Side-chain edits in a minibinder against an integrative and conjugative element protein

The starting design is a helical minibinder of 63 residues, set against an integrative and conjugative element protein from Lactobacillales. All structures and binding outcomes here are computed, and none comes from a laboratory measurement.

Target sequence: METRNEKFRRLSEARMTKVFSILNILRNQSDKSKYSFSEADIKELFGALEQKGEEIKEFFTSPITIKTVNLKQEFNYSSTDTSNDKEVYFKKLSTARVEKIFSLMNLLTNLSNKSNYSYNDWEIEELFTAYDEEVKKCKVFFEEKRTVFKYSEQAIKY

Starting design: QTDEEDDAEFARAVASLSAKEREQLIQFLKRLIAFVKRRGDGLSQRKQAKRFEKQLRMVEAAS

Structure prediction before any mutation:
């Protein structure tokens, strides 16, 4: 018979594993031969993923089971520029992938119910630290490489 | 489901909570709003902040 903690671990592992799979697919969208994207859009995309992690983690630190907060979060870019086919395609696919990640992350909140599951604080820290780390690893593929160092004119180093 | 239906469902759920549970929900919503605002001002973040702020006002009004 599976304990409440064993059930928690099995389900959270399965769901986070699916999140990681989608992050790996999303990472492939950093290929500029196939896609075009702006720095602002990348900041918005990964900011949303990072915020989702913090949002969902709060359900596990709440003293009561939270069932009333609507977590149906769509993802929308602020930019409406549709003149570049590679950018339109990038936004379409990344939106779908982010929304699937949101769906899986929102599903995790069911596991916060201590009537059905047992977990401790370090399990929650490990789970969400892993999510944050994988999001950051994915984000790195979209960042411009720093190839030149210059001091700012106004910086005063101490 | 429409925003009006979501709001009505939330209001009914809030009405069923004890005063202690409503206060805990208030603090929970305040933490979520802080997280969203810390992450920046993208369209999705602004929409999410407005939605949580609306829910917070509803819980506070019921308290």
């Amino acid at each position: 018979m599976e304990t409440r903690n064993e059930k928690f671990r099995r389900l959270s592992e399965a769901r986070m594993t699916k999140v990681f799979s989608i992050l790996n697919i999303l990472r492939n969208q950093s290929d500029k031969s196939k896609y075009s994207f702006s720095e602002a859009d990348i900041k918005e995309l990964f900011g949303a993923l990072e915020q989702k992690g913090e949002e969902i983690k709060e359900f596990f630190t709440s003293p009561i089971t939270i069932k009333t907060v609507n977590l149906k979060q769509e993802f929308n870019y602020s930019s409406t520029d549709t003149s570049n086919d590679k950018e339109v395609y990038f936004k379409k696919l990344s939106t779908a992938r982010v929304e699937k990640i949101f769906s899986l992350m929102n599903l995790l909140t069911n596991l916060s119910n201590k009537s059905n599951y047992s977990y401790n604080d370090w399990e929650i820290e490990e789970l969400f630290t892993a999510y944050d780390e994988e999001v950051k690893k994915c984000k790195v593929f979209f960042e411009e490489k720093r190839t030149v160092f210059k001091y700012s004119e106004q910086a005063i180093k101490y | 489901q429409t925003d009006e239906e979501d709001d009505a469902e939330f209001a009914r759920a809030v009405a069923s909570l004890s005063a202690k549970e409503r206060e805990q929900l208030i603090q929970f919503l305040k933490r979520l709003i802080a997280f969203v605002k810390r992450r920046g001002d993208g369209l999705s973040q602004r929409k999410q902040a407005k939605r949580f702020e609306k829910q917070l006002r509803m819980v506070e009004a019921a308290s």

The binder's second helix lies along a glutamate-rich target helix, placing R31, R38 and R39 opposite target E58, E54 and E50. Its first helix meets the target's loop at T68 and N70, and its third reaches target F75 through S78. Each variant is compared with the parent sequence, the best design up to that point, and every edit is in the binder.

1. What does F28→Y do to predicted affinity? It reduces it sharply. The phenylalanine rests against target E58, F59, S62, I66 and V69, whereas the tyrosine variant cannot be placed reliably on the target. This partly nonpolar pocket may have neither room nor a partner for the added hydroxyl.

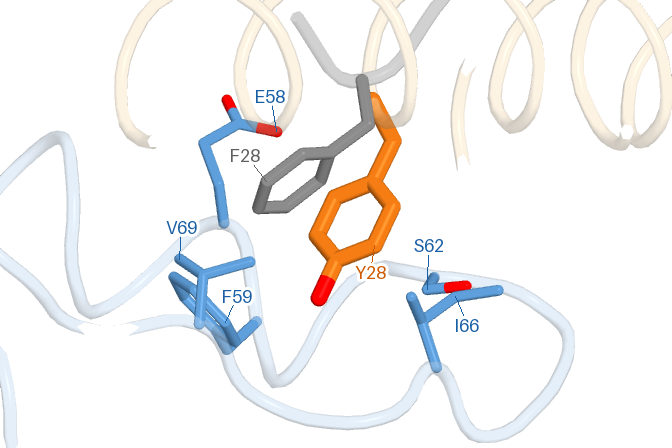
F28→Y, with the old side chain in gray, the new one in orange, and target E58, F59, S62, I66 and V69 in blue. Only one of the repeated predictions is pictured each time, with dashes for its possible hydrogen bonds; the description keeps to bonds found in a majority of the models.

2. Should we expect L32→V to boost binding? No, expect a decline. Leucine lies across target E55 and E58, and with valine the binder's position becomes uncertain. Valine is shorter and less comfortable in a helix, either of which could account for the loss.

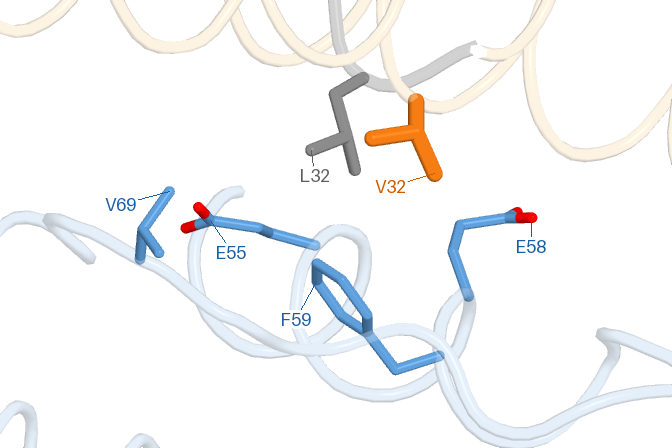
L32→V beside target E55, E58, F59 and V69.

3. After S44→Y, does the binder attach better than before? Yes, it is predicted to attach far better. Serine touches target F75 and hydrogen-bonds to the backbone of N76. Tyrosine instead reaches target A48, Q51, E55 and F102, with hydrogen bonds to K52 and E55, and binder Q45 and Q48 gain hydrogen bonds too. The ring probably fills space that serine leaves empty. Y44 joins the parent sequence.

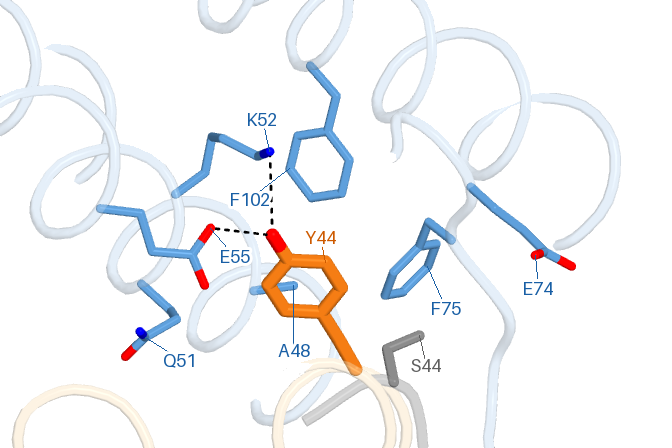
S44→Y among target A48, Q51, K52, E55, F75 and F102.

4. Is Y44→L affinity-enhancing, affinity-reducing or neutral? It is strongly affinity-reducing in the prediction. With tyrosine's fit against target A48, Q51, E55 and F102 removed, no dependable arrangement of the complex emerges. Hydrophobic character alone seems a poor substitute for the long, flat ring and its hydroxyl.

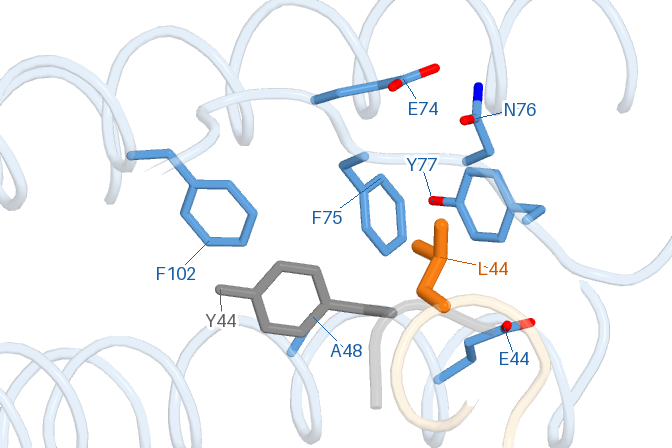
Y44→L, laid onto the earlier design's pose, near target A48, F75, N76 and F102.

5. What does R51→N do to affinity? It raises the computed affinity. Arginine leans on target N70 and K72; asparagine keeps the K72 contact and hydrogen-bonds to the backbone of N70. Binder Q48 also gains a bond to the target's K72 backbone, although binder D6 loses its salt bridge to that lysine. A short, neutral amide may suit this loop better than a second positive charge. N51 is carried forward.

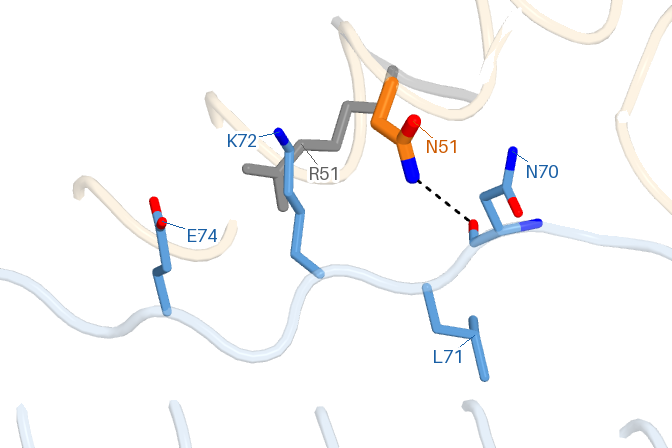
R51→N next to target N70, L71, K72 and E74.

6. Should we expect a boost from F28→L? No, weaker binding is predicted. Leucine still meets target E58 and F59 but gives up S62, I66 and V69. The phenyl ring apparently spans the gap between the target's helix and loop, while leucine holds only the helix side.

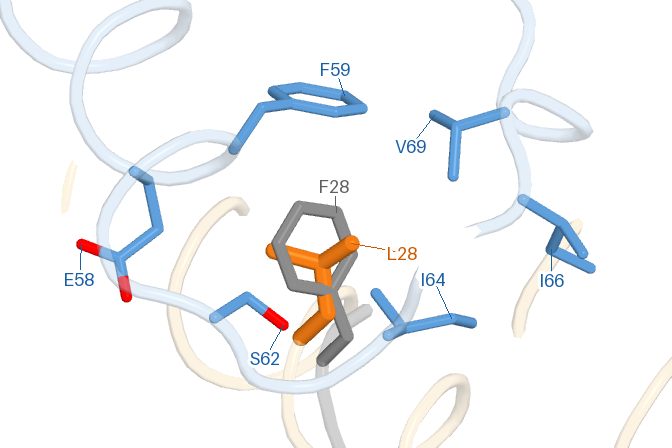
F28→L with target E58, F59, S62, I64, I66 and V69.

7. Does the binder attach better after L32→R? No, it is modelled as attaching much less well. Arginine keeps the contact with target E55 and trades packing against E58 for a salt bridge, while binder Q24 and L29 lose touch with target I64 and V69. Even between glutamates, this position seems to need leucine's fit more than an opposite charge.

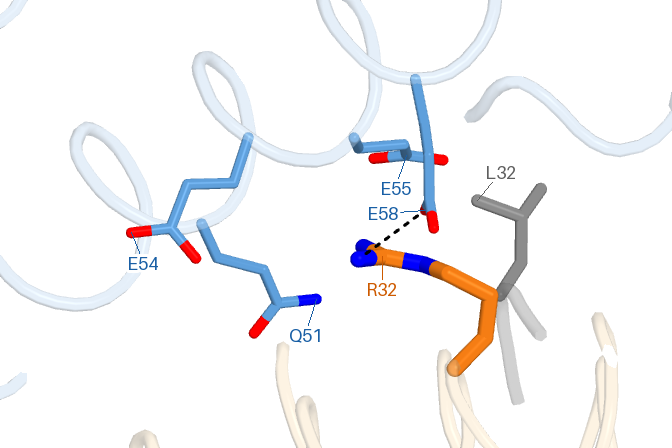
L32→R facing target Q51, E54, E55 and E58.

8. How should we categorise R46→E? As affinity-neutral in the prediction. Arginine only grazes target S78, and glutamate finds no lasting partner. Reversing the charge probably matters little so near the edge of the interface, and the parent sequence keeps R46.

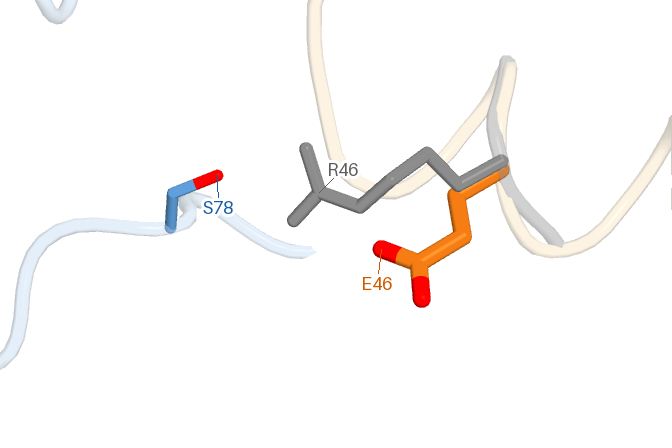
R46→E near target S78.

9. What does R39→Y do to predicted affinity? It leaves it about where it is. Arginine's salt bridges to target E50 and E54 give way to a ring lying against E50, Q51 and E54. The new packing may repay the lost charge pairing, and R39 stays.

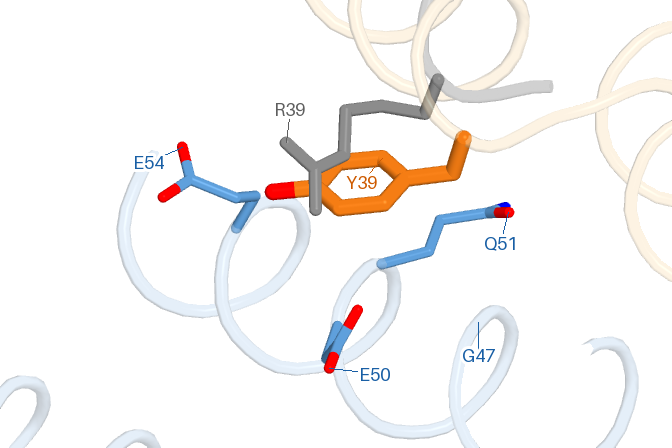
R39→Y alongside target G47, E50, Q51 and E54.

10. Is Q55→V likely to boost binding? No, expect a steep decline. The binder's glutamine touches target N70 and hydrogen-bonds to its backbone, while valine makes no persistent contact. Binder A13 also parts from target T68. The amide appears to anchor this loop in a way that a short hydrocarbon cannot.

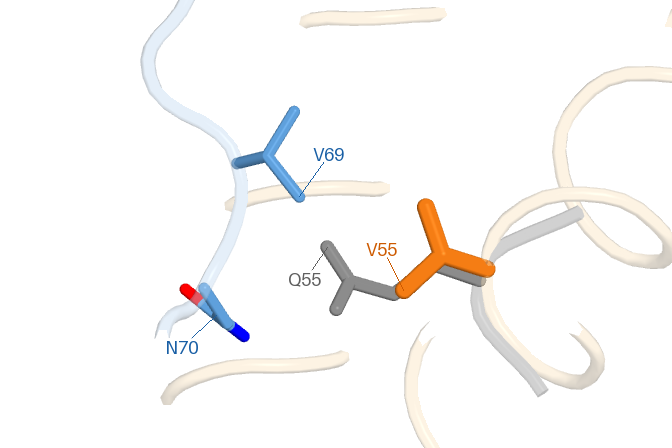
Q55→V beside target V69 and N70.

11. After A13→Q, is the binder held more firmly? No, it is predicted to attach about as before. Both residues rest on target T68, and the longer side chain finds no additional partner, so the edit is set aside.

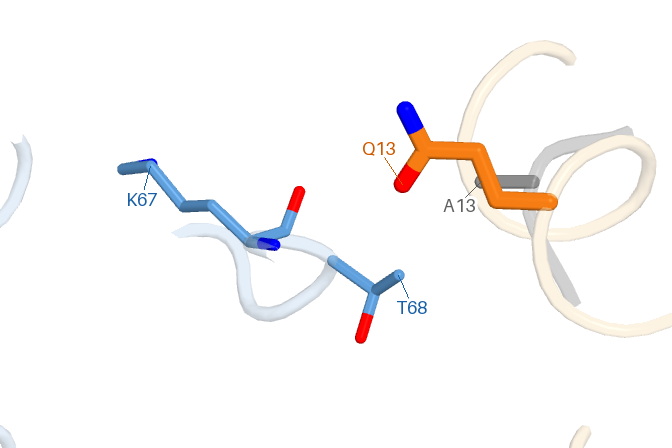
A13→Q near target K67 and T68.

12. Does F10→D count as enhancing, reducing or neutral? It is computed to be affinity-reducing. The ring's contact with target T68 is exchanged for a hydrogen bond to N70. That bond may not cover both the lost packing and the cost of drawing a charged group out of water.

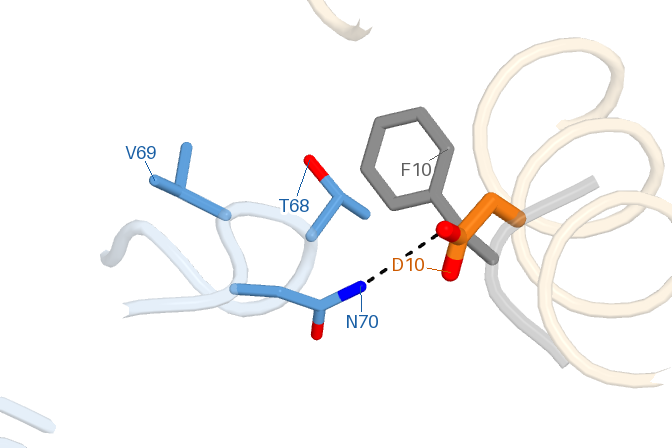
F10→D with target T68, V69 and N70.

13. What does Y44→V do to affinity? The predicted affinity falls a long way. Tyrosine here touches target A48, Q51, E55, K72 and F102 and bonds to K52 and E55; valine reaches only F75. Binder L43 and Q48 lose hydrogen bonds as well, suggesting that the ring helps seat its neighbours.

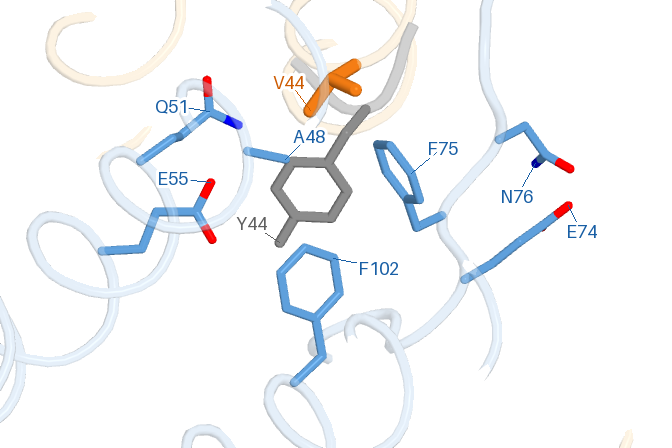
Y44→V among target A48, Q51, E55, F75 and F102.

14. Should we expect F35→I to boost binding? Yes, a boost is predicted. Phenylalanine touches only target E54 in this parent sequence, whereas isoleucine meets E54, E55 and E58, perhaps nestling better against their carbon stems. Elsewhere, binder D6 regains its salt bridge to target K72, and binder Y44 loses its hydrogen bond to target K52. I35 enters the parent sequence.

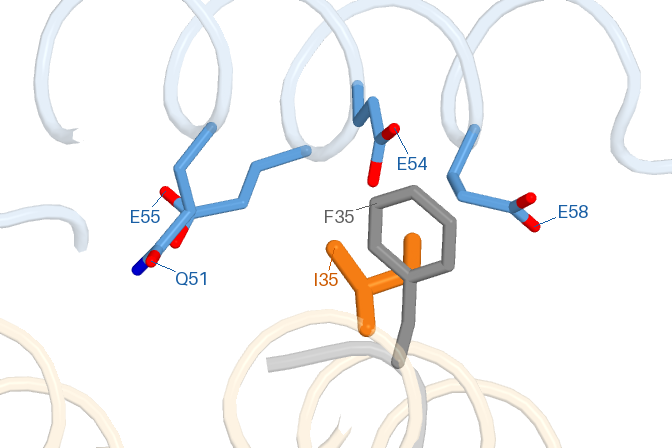
F35→I against target Q51, E54, E55 and E58.

15. Does R39→I make the binder attach better? No, modelled binding is about as before. The salt bridges to target E50 and E54 disappear, and isoleucine settles against G47, E50 and Q51. As with tyrosine here, packing seems able to stand in for charge. R39 is retained.

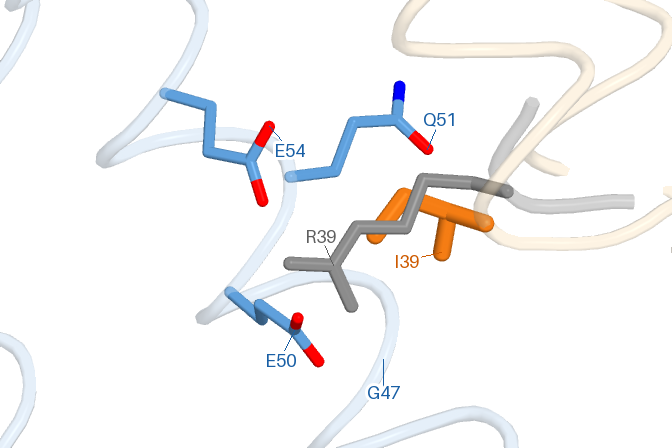
R39→I beside target G47, E50, Q51 and E54.

16. With I35 in place, which category does F28→L fall into? It is again predicted to be affinity-reducing. Leucine keeps target E58 and F59 but misses S62, I66 and V69. The same loss in a different background strengthens the case that the ring's reach matters.

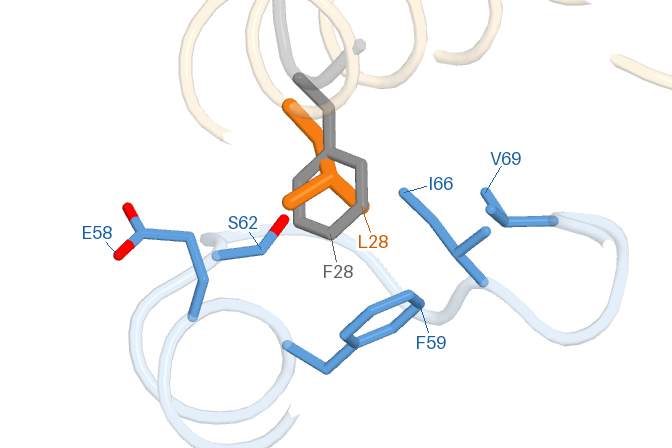
F28→L among target E58, F59, S62, I66 and V69.

17. What does A49→V do to computed affinity? It leaves it essentially alone. Neither residue stays in contact with the target, and the small shifts elsewhere bring no clear gain. The parent sequence keeps alanine.

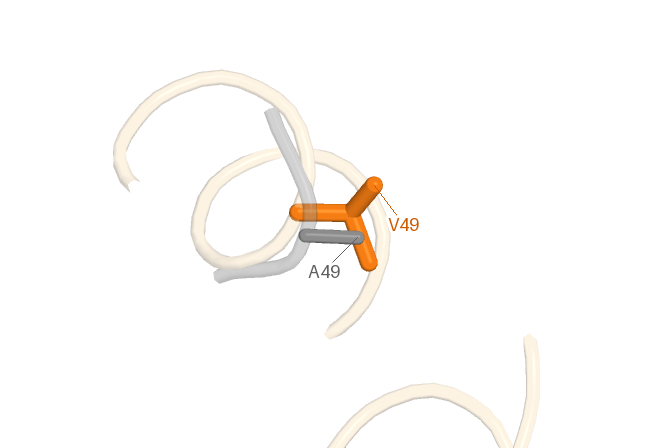
A49→V, with no target residue close enough to be drawn.

18. Should we look for stronger binding from Q24→I? No, expect little change. Glutamine and isoleucine both lie against target I64, and making that contact more hydrophobic brings no evident benefit. Q24 remains.

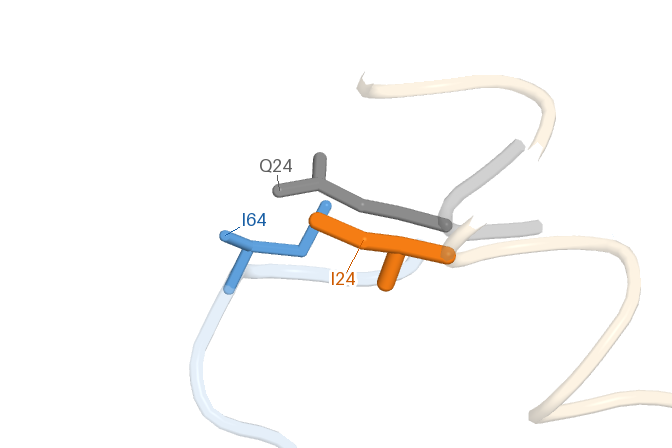
Q24→I next to target I64.

19. After Y44→S, does the binder attach better? No, it is predicted to attach less well. Serine keeps target F75 and recovers the bond to the N76 backbone, but surrenders A48, Q51 and F102. That bond may explain why the drop is milder than with leucine or valine, though the parent sequences also differ.

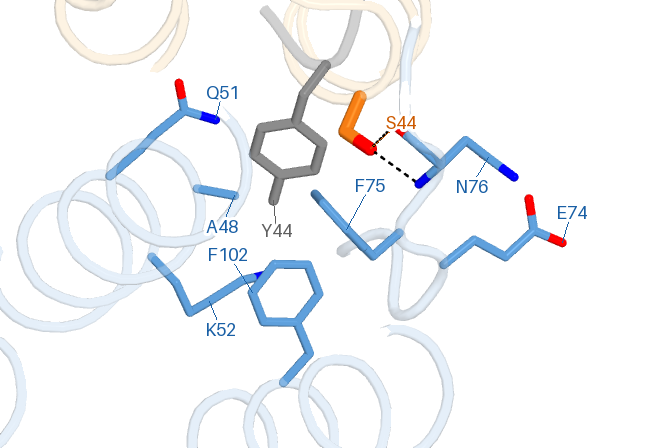
Y44→S with target A48, Q51, F75, N76 and F102.

The best design overall carries S44→Y + R51→N + F35→I and is predicted to bind far better than the starting design.

Final design: QTDEEDDAEFARAVASLSAKEREQLIQFLKRLIAIVKRRGDGLYQRKQAKNFEKQLRMVEAAS

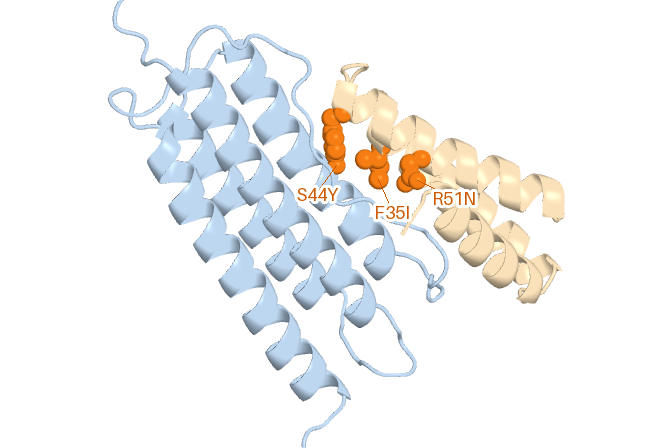
The final complex, with the target in pale blue, the binder in pale orange, and the side chains that differ from the start as orange spheres.

What, then, does this target want from a binder? The predictions favor phenylalanine at binder position 28, bridging the target's helix and loop, and tyrosine at 44, reaching target A48, Q51 and F102. Along the target's glutamates they favor well-fitted aliphatic side chains, leucine at 32 and isoleucine at 35. At the loop they favor amides, binder N51 and Q55, that hydrogen-bond to the backbone of target N70, with binder F10 covering target T68.

They argue against tyrosine or leucine at binder position 28, smaller side chains at 44, valine or arginine at 32, valine at 55 and aspartate at 10. Binder positions 13, 24, 39, 46 and 49 tolerate the edits tried. Acidic as the target's helix is, predicted binding appears to depend more on fit and well-placed hydrogen bonds than on positive charge.